# A nanobody against bacterial signal peptidase I

The starting design is a 122-residue nanobody that meets bacterial signal peptidase I, the enzyme that cuts signal peptides from exported proteins, through all three CDR loops and part of its framework.

Target sequence: MFPTFKSGQHVLVSRAYWLVGPIKDNDVVVLTDTGPTGYIIKRVMWSAGETVNWKWAPENYDIRKGPFVVPPGCVYVLGDNRPESEDSRKFGPRKVEEILGKVLVR

Starting nanobody: QVQLQESGGGLVQAGGSLRLSCAASGRITSDFLIGWFRQAPGKEREFVAAVILSNGRTYNADSVKGRFTISRDNAKNTVSLQMNSLKPEDTAVYYCAAEDLSGIGPEPFEYWGQGTQVTVSS

Co-folded model of the target and the binder:
């Protein structure tokens, strides 16, 4: 099943990364999700190997383990509306295989 | 459910020009990325240029930058490739291809035309 993004404020999405560019920090991505639409749209803030800013670390992260580092093969995503977003602070990093494509900005 | 039809191919002398056209029909919208690939005998298919219909953003392969210009006509759902300063190395079958950016298909550029031959003679 492949989602279609046809709401009133539609987004353009591609996974032709060889053409539109690889997924990198600050890209907006479409991820698979178990919610009603089957997907969520979030911004990649940190990629594999990067240290997540302490302000945005996963809730309940054990600080005795040191700074939170994004695992290999994963991205750490936040919603742009930080107070209202359910994102990697709640569900942790997401595997890159869960990315359906990236949103193309103007 | 999208059909692509190329036109404008042919034989031209080196240094000459051709204009390819791709007419899109069926369930096409402005959320499509439409462009051109080419394949010369014995070589892999390579990307040439593409344009997003809704916003006009273009993508160009380095090998054709400055010589080829892609343009769109949203009223007719057509995309054109103006090819200038043609070289024998540009000889290939040129294919129109499209990707629906309003959703995620099994792979990028899921729609393809039949191809049109461009031959550039010395």

Residues are numbered sequentially along each chain, not by an antibody scheme. The binder's CDR3 makes most of the contacts. Leu101 pairs its backbone with target Val13, Glu99 hydrogen-bonds to target Ser14, and Ile104 lies against target Phe5, Val13, Arg15 and Leu100. Phe109 joins framework Phe37 and Phe47 around the target helix bearing Trp18 and Leu19. CDR1 contributes Asp31, and CDR2 contributes Arg57 and Tyr59.

All structures and binding changes here come from computer predictions, not laboratory measurements. Every substitution is in the binder, and each candidate is compared with its parent, the best design up to that point.

## CDR3 and the neighbouring loops

What happens when Arg57→Val/Ser102→Thr/Gly105→Lys/Pro108→Ser alters CDR2 and CDR3 together?

The candidate is predicted to bind more weakly, so the starting design remains the parent. Val57 lacks arginine's hydrogen bond to the backbone of target Val105, and Ser108 keeps proline's contact with target Ala16 but not Arg15. Lys105 retains a backbone bond to Arg15, but those from binder positions 102 and 104 to target Phe5 and Pro3 disappear. No single substitution can be blamed.

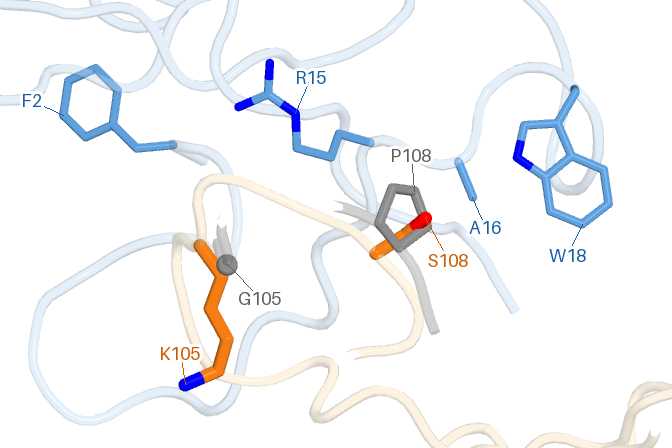
Pro108→Ser and Gly105→Lys near target Phe2, Arg15, Ala16 and Trp18, with old side chains gray, new ones orange and target residues blue. The close-ups each come from a single predicted structure, whose polar contacts are dashed; the description keeps to bonds found in a majority of the models.

How does Asp31→Asn/Ser102→Thr, a conservative pair in CDR1 and CDR3, fare?

It is predicted to weaken binding and is set aside. Asn31 rests against target Leu12 as aspartate did, but Thr102 loses the backbone bond to target Phe5, and binder Ile104 lets go of target Pro3, Phe5 and Val13. Threonine's branch close to the backbone may disturb the loop.

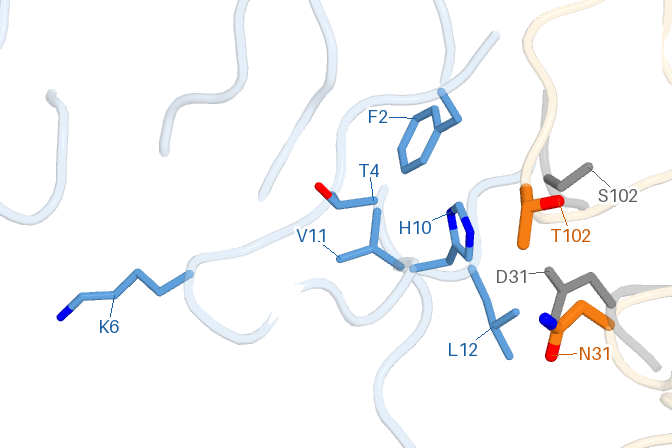
Ser102→Thr and Asp31→Asn with target Phe2, His10, Val11 and Leu12.

What does Pro106→Arg do in the middle of CDR3?

This candidate is predicted to bind more tightly and becomes the parent. Proline lay against target Phe2 and made a backbone bond to target Arg15, whereas arginine only grazes Arg15. Binder Ser102 and Ile104 lose their backbone bonds too, but Ile104 now reaches target Val30 and Tyr39. The gain may come from the loop settling differently without proline's rigid ring.

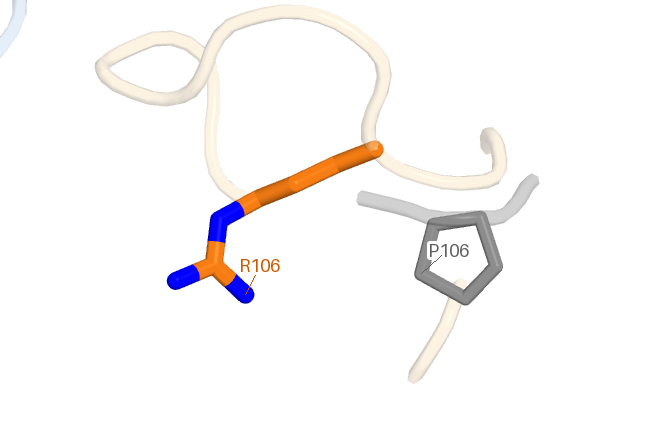
Pro106→Arg, with the old binder laid onto the new pose and no target residue close enough to draw.

## Along the target's His10–Ala16 stretch

What follows from Asp31→Val/Glu99→His/Ser102→Phe/Phe109→Ile, spread across CDR1 and CDR3?

Binding is predicted to be far weaker, and the candidate is dropped. In the parent, Asp31 hydrogen-bonds to target His10, Glu99 bonds to target Ser14, and Phe109 covers target Trp18 and Leu19. All three are replaced at once, and the candidate cannot be placed reliably enough to show which matters most.

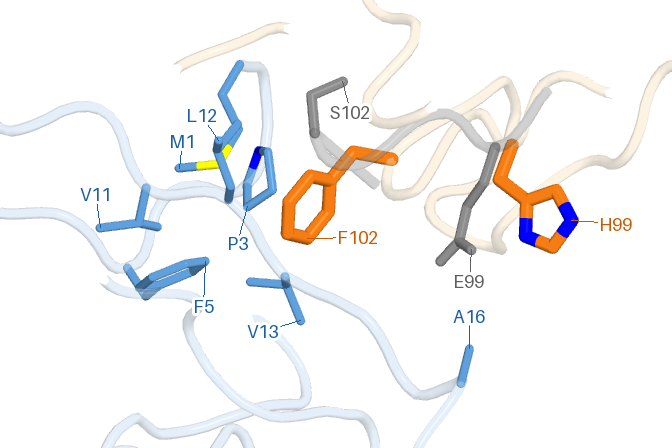
Glu99→His and Ser102→Phe, laid onto the parent's pose near target Phe5, Val11, Leu12 and Val13.

Where does Gly105→Arg/Arg106→Pro/Glu107→Asp/Glu110→Gln leave the design?

It is predicted to bind more weakly, and the parent stays. The restored proline regains its backbone bond to target Arg15, while Arg105 merely brushes that residue. Positions 107 and 110 have no lasting target contact before or after. The contacts do not explain the decline, though exchanging flexible glycine and reintroducing proline could restrict the loop.

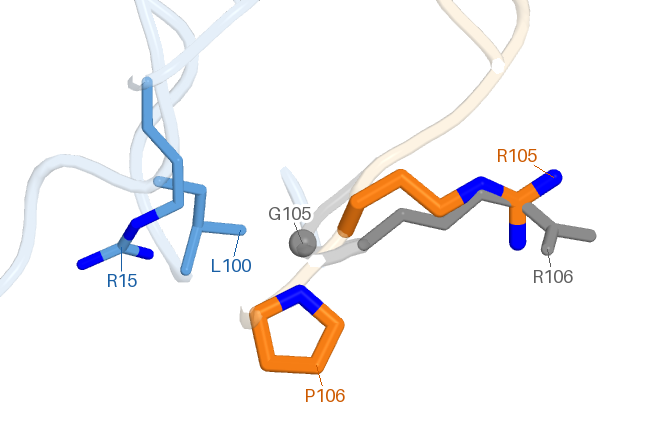
Gly105→Arg and Arg106→Pro beside target Arg15 and Leu100.

How does the first part of CDR3 respond to Glu99→Thr/Leu101→Tyr?

The pair is predicted to weaken binding greatly and is discarded. Glu99 reached target Ser14, and Leu101 nestled against target Leu12 and Leu104 while pairing its backbone with Val13. No dependable arrangement emerges for the candidate. Threonine may be too short for the hydrogen bond, tyrosine too bulky for leucine's place, or both.

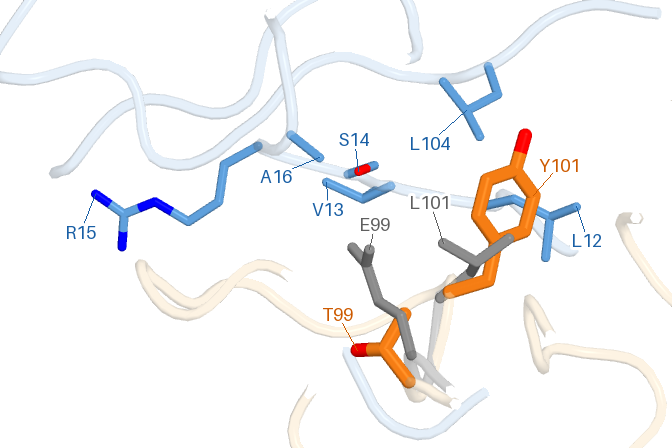
Leu101→Tyr and Glu99→Thr, laid onto the parent's pose along target Leu12 to Ala16 and Leu104.

What is the effect of Ser102→Met/Gly105→Asp within CDR3?

The candidate is predicted to bind more weakly and is not kept. Met102 reaches target His10, where serine had no consistent partner, and Asp105 only skims target Arg15. Binder Arg106 gains a backbone bond and Glu107 a salt bridge, both to Arg15. These added contacts do not account for the result.

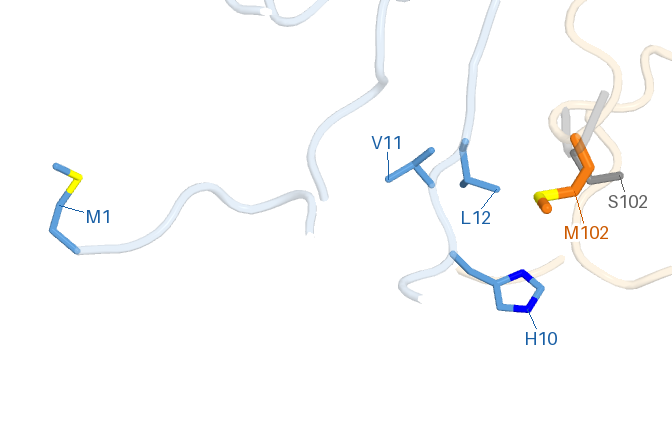
Ser102→Met with target Met1, His10, Val11 and Leu12.

And Ser102→Phe on its own?

This is predicted to weaken binding, leaving the parent in place. The ring settles against target Phe2 and His10, and the same new bonds to target Arg15 appear. Since threonine and methionine also occur in weaker predicted binders, position 102 may suit a small residue, whatever a larger one can reach.

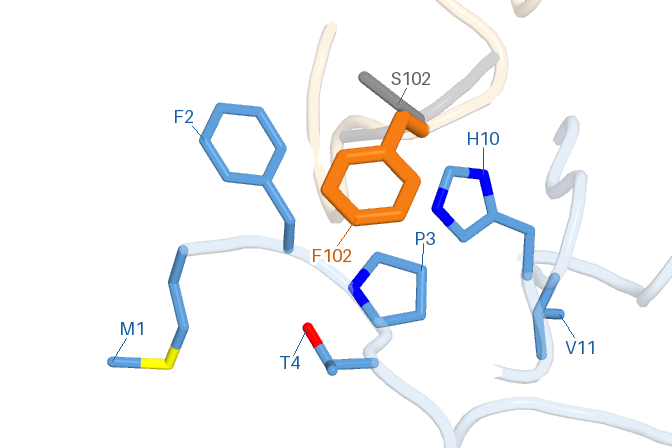
Ser102→Phe among target Met1, Phe2, Pro3, His10 and Val11.

## The Val30–Tyr39 patch and the interface rim

What comes of Ile104→Val/Pro108→Lys in CDR3?

Predicted binding is far weaker, and the pair is dropped. The shorter valine still meets target Val30, Tyr39 and Leu100 but loses Val13. Lys108 keeps proline's contacts with target Arg15 and Ala16, although it puts a positive charge beside an arginine. An underfilled hydrophobic patch, charge repulsion or lost loop rigidity could each contribute.

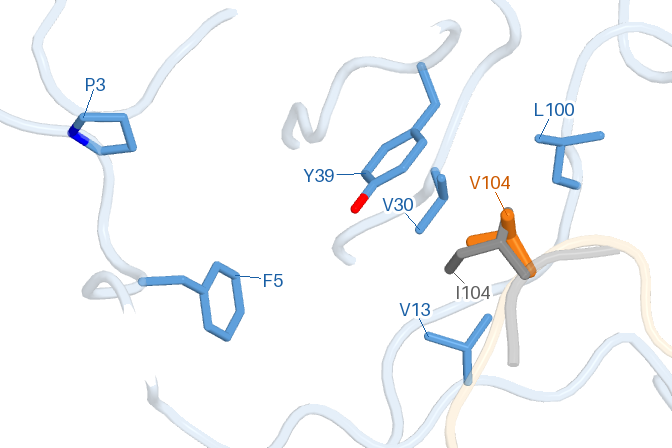
Ile104→Val facing target Val13, Val30, Tyr39 and Leu100.

How does Ile104→Phe/Arg106→Leu compare with the parent?

It is predicted to strengthen binding, and both substitutions carry forward. Phe104 keeps isoleucine's contacts with target Val13, Val30, Tyr39 and Leu100 and adds Val11. Leu106 forms a backbone bond to target Arg15, and binder Gly105 now pairs its backbone with target Leu100. Fuller coverage of the hydrophobic patch is a plausible reason, though neither change is tested alone.

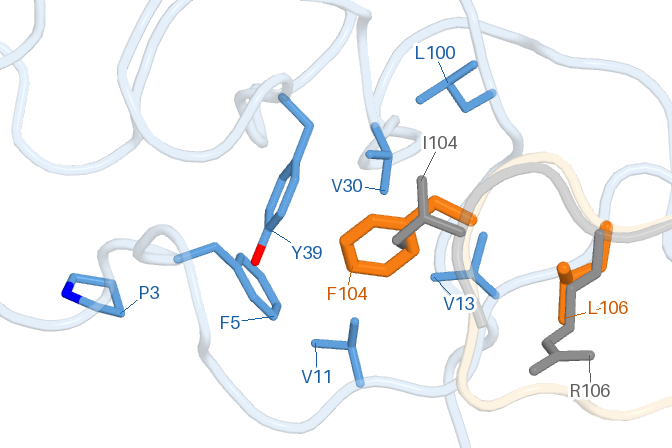
Ile104→Phe and Arg106→Leu with target Val11, Val13, Val30, Tyr39 and Leu100.

What does Asp31→Asn/Ser102→Thr do in this parent?

Once again the pair is predicted to weaken binding and is left behind. This time position 102 brushes target Val11 both before and after. The visible difference is that Asn31 keeps target Leu12 but loses aspartate's hydrogen bond to target His10, suggesting that the carboxylate is the better partner there.

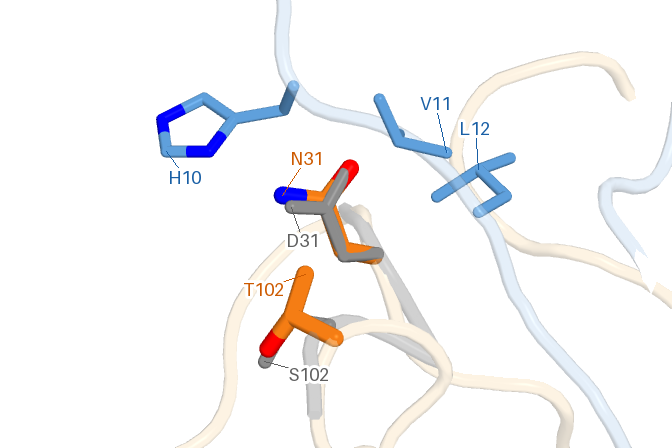
Asp31→Asn and Ser102→Thr alongside target His10, Val11 and Leu12.

What results from Arg57→Tyr/Gly103→Arg/Leu106→Arg/Glu110→Asp across CDR2 and CDR3?

The candidate is predicted to bind more tightly and takes over as parent. Position 57 trades its bond to the backbone of target Val105 for a ring lying against target Arg106, and binder Tyr59 gains a hydrogen bond to that arginine. Binder Arg103 and Asp110 find no regular partner, and the binder's own Arg106 only grazes target Arg15. Tyrosine suits an arginine neighbour better than another positive charge does, so CDR2 is the likeliest, though unproven, source of the gain.

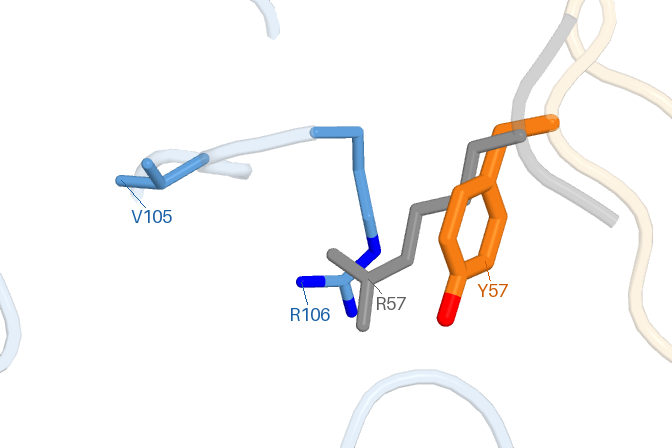
Arg57→Tyr next to target Val105 and Arg106.

## The CDR3 turn, CDR2 and the Trp18 helix

How much does the single methyl group of Gly105→Ala matter?

It is predicted to weaken binding sharply, so glycine stays. The backbone bond to target Leu100 disappears, and alanine makes only glancing contact with target Arg15. The turn probably needs a backbone shape, or a closeness of approach, that glycine allows and a side chain hinders.

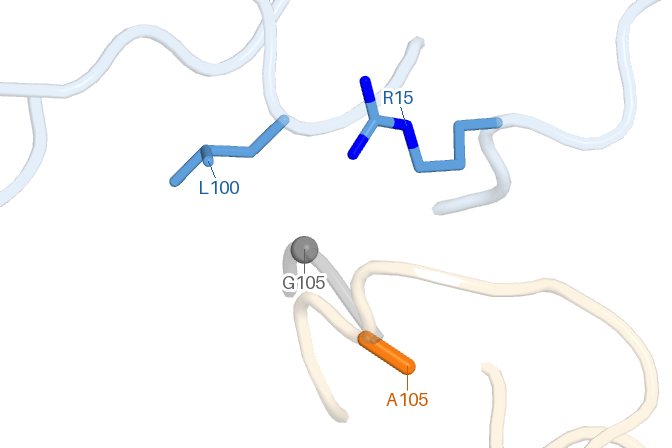
Gly105→Ala near target Arg15 and Leu100.

What happens with Phe32→Tyr/Tyr57→Lys/Phe104→Ile/Gly105→Arg, which spans all three CDRs?

The candidate is predicted to bind much more weakly and is discarded. Lys57 loses contact with target Arg106, as does binder Tyr59. Ile104 exchanges target Val11 and Tyr39 for Pro3 and Phe5, and Arg105 loses the backbone bond to target Leu100. Position 32 has no stable contact either way. Given the alanine result, losing glycine could explain much of this.

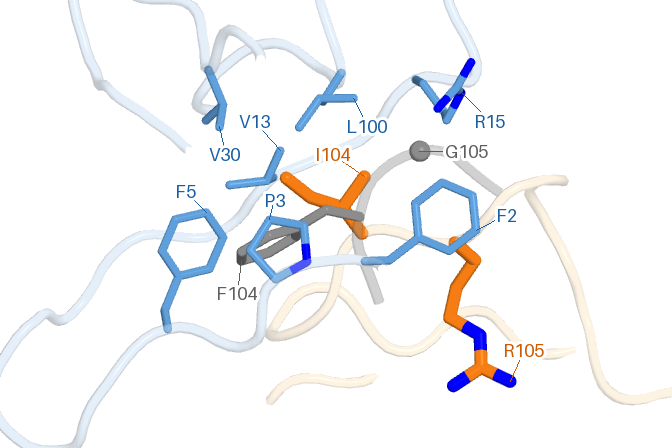
Phe104→Ile and Gly105→Arg with target Pro3, Phe5, Val13, Arg15, Val30 and Leu100.

What does Tyr57→Leu alone do in CDR2?

Binding is predicted to be weaker, and tyrosine is retained. Leucine fails to hold target Arg106, and binder Tyr59 loses its hydrogen bond to it. Hydrophobicity alone seems insufficient: a flat aromatic ring can lie along an arginine and may position it for Tyr59.

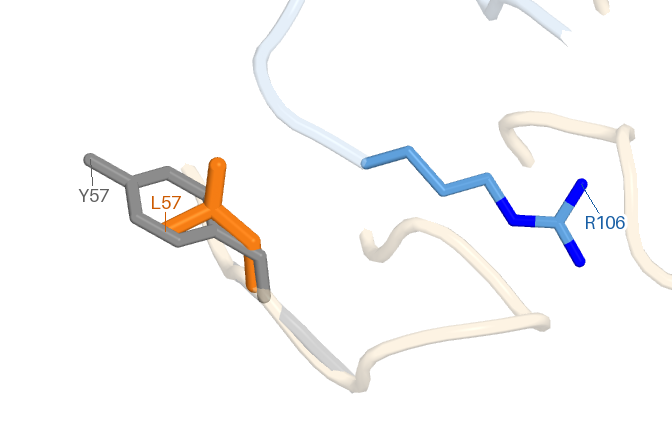
Tyr57→Leu beside target Arg106.

How does Phe109→Arg, late in CDR3, turn out?

It is predicted to bind far more weakly, and the parent stands. Phe109 sat against target Trp18 and Leu19, and without it the model finds no convincing placement. A charged side chain is probably a poor fit for this nonpolar cluster.

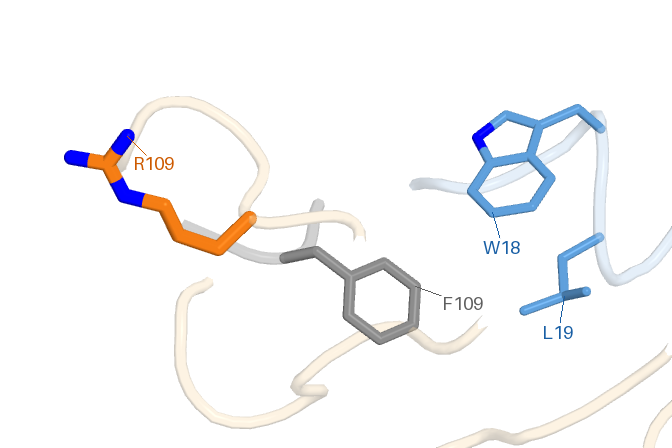
Phe109→Arg at target Trp18 and Leu19.

What about Gly105→Met in the CDR3 turn?

This is predicted to weaken binding greatly and is not adopted. Methionine rests against target Leu100, but glycine's backbone bond to that residue is gone. As with alanine, a side chain appears to cost the turn more than it can repay.

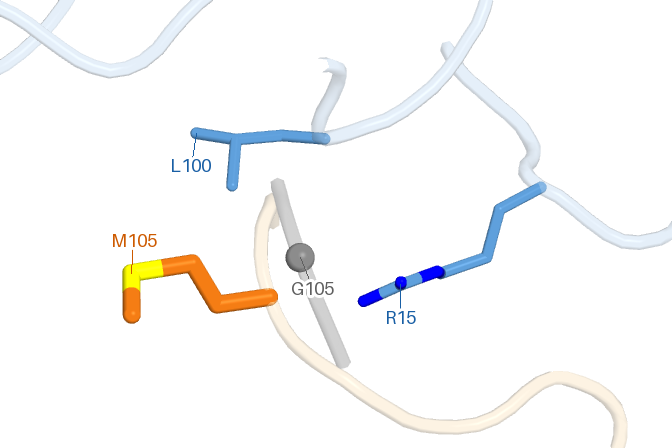
Gly105→Met with target Arg15 and Leu100.

How does Ser54→Trp/Glu99→Ser/Gly105→Asp/Pro108→Met fare across CDR2 and CDR3?

Predicted binding is much weaker, so none of these carries forward. Ser54 only brushed target Leu12, but Glu99 bonded to target Ser14, Gly105 to Leu100, and Pro108 lay against Arg15 and Ala16. The candidate's position is too uncertain to read new contacts, and the glycine change alone might suffice.

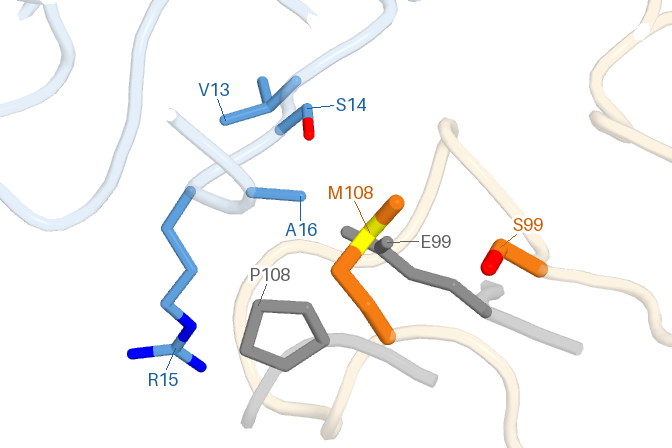
Pro108→Met and Glu99→Ser by target Val13, Ser14, Arg15 and Ala16.

What does Phe109→Leu, which keeps the position nonpolar, do?

The candidate is predicted to bind far more weakly, and phenylalanine stays. Once the ring against target Trp18 and Leu19 is removed, no trustworthy complex emerges. Since leucine and arginine both fall short, the site seems to need the ring's size and flat shape as well as its nonpolar character.

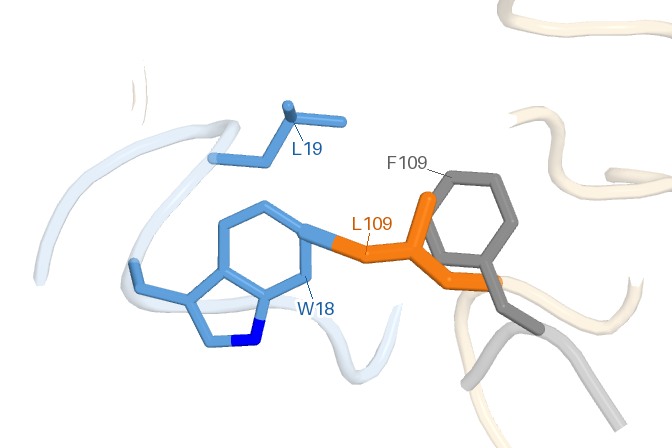
Phe109→Leu facing target Trp18 and Leu19.

## The interface as a whole

The best design is the last parent, which differs from the start by Arg57→Tyr/Gly103→Arg/Ile104→Phe/Pro106→Arg/Glu110→Asp. It is predicted to bind far more tightly than the starting nanobody, with a confidently modelled interface.

Final nanobody: QVQLQESGGGLVQAGGSLRLSCAASGRITSDFLIGWFRQAPGKEREFVAAVILSNGYTYNADSVKGRFTISRDNAKNTVSLQMNSLKPEDTAVYYCAAEDLSRFGREPFDYWGQGTQVTVSS

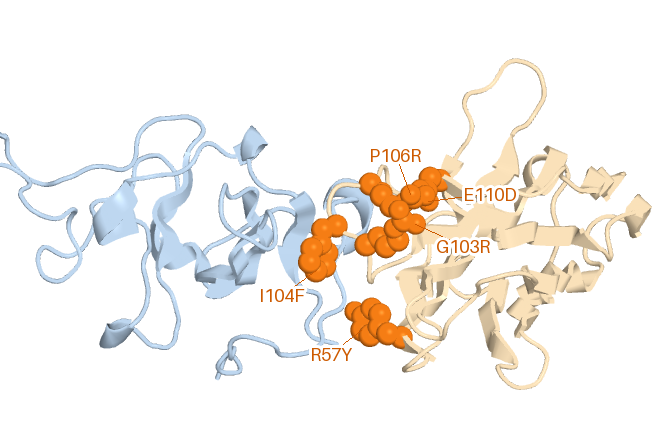
The final complex, with the target pale blue, the binder pale orange and side chains that differ from the start as orange spheres.

The predictions favor aromatic binder residues at three sites. Phe109, alongside Phe37 and Phe47, covers the target's Trp18–Leu19 helix. Phe104 fills the patch of target Val11, Val13, Val30, Tyr39 and Leu100. Tyr57, with Tyr59, engages target Arg106. Single substitutions support the rings at 57 and 109, while the case for Phe104 rests on combined changes.

They also favor glycine at 105 for backbone pairing with target Leu100, a small serine at 102, and arginine over proline at 106. Asp31, Glu99, Leu101 and Pro108 look worth keeping along the target's His10–Ala16 stretch, though none is tested alone. Arg103 and Asp110 have no demonstrated role.

The changes to avoid, by these predictions, are adding a side chain at 105, enlarging 102, and replacing the aromatic rings with aliphatic or charged residues. Extra contacts do not by themselves improve predicted binding.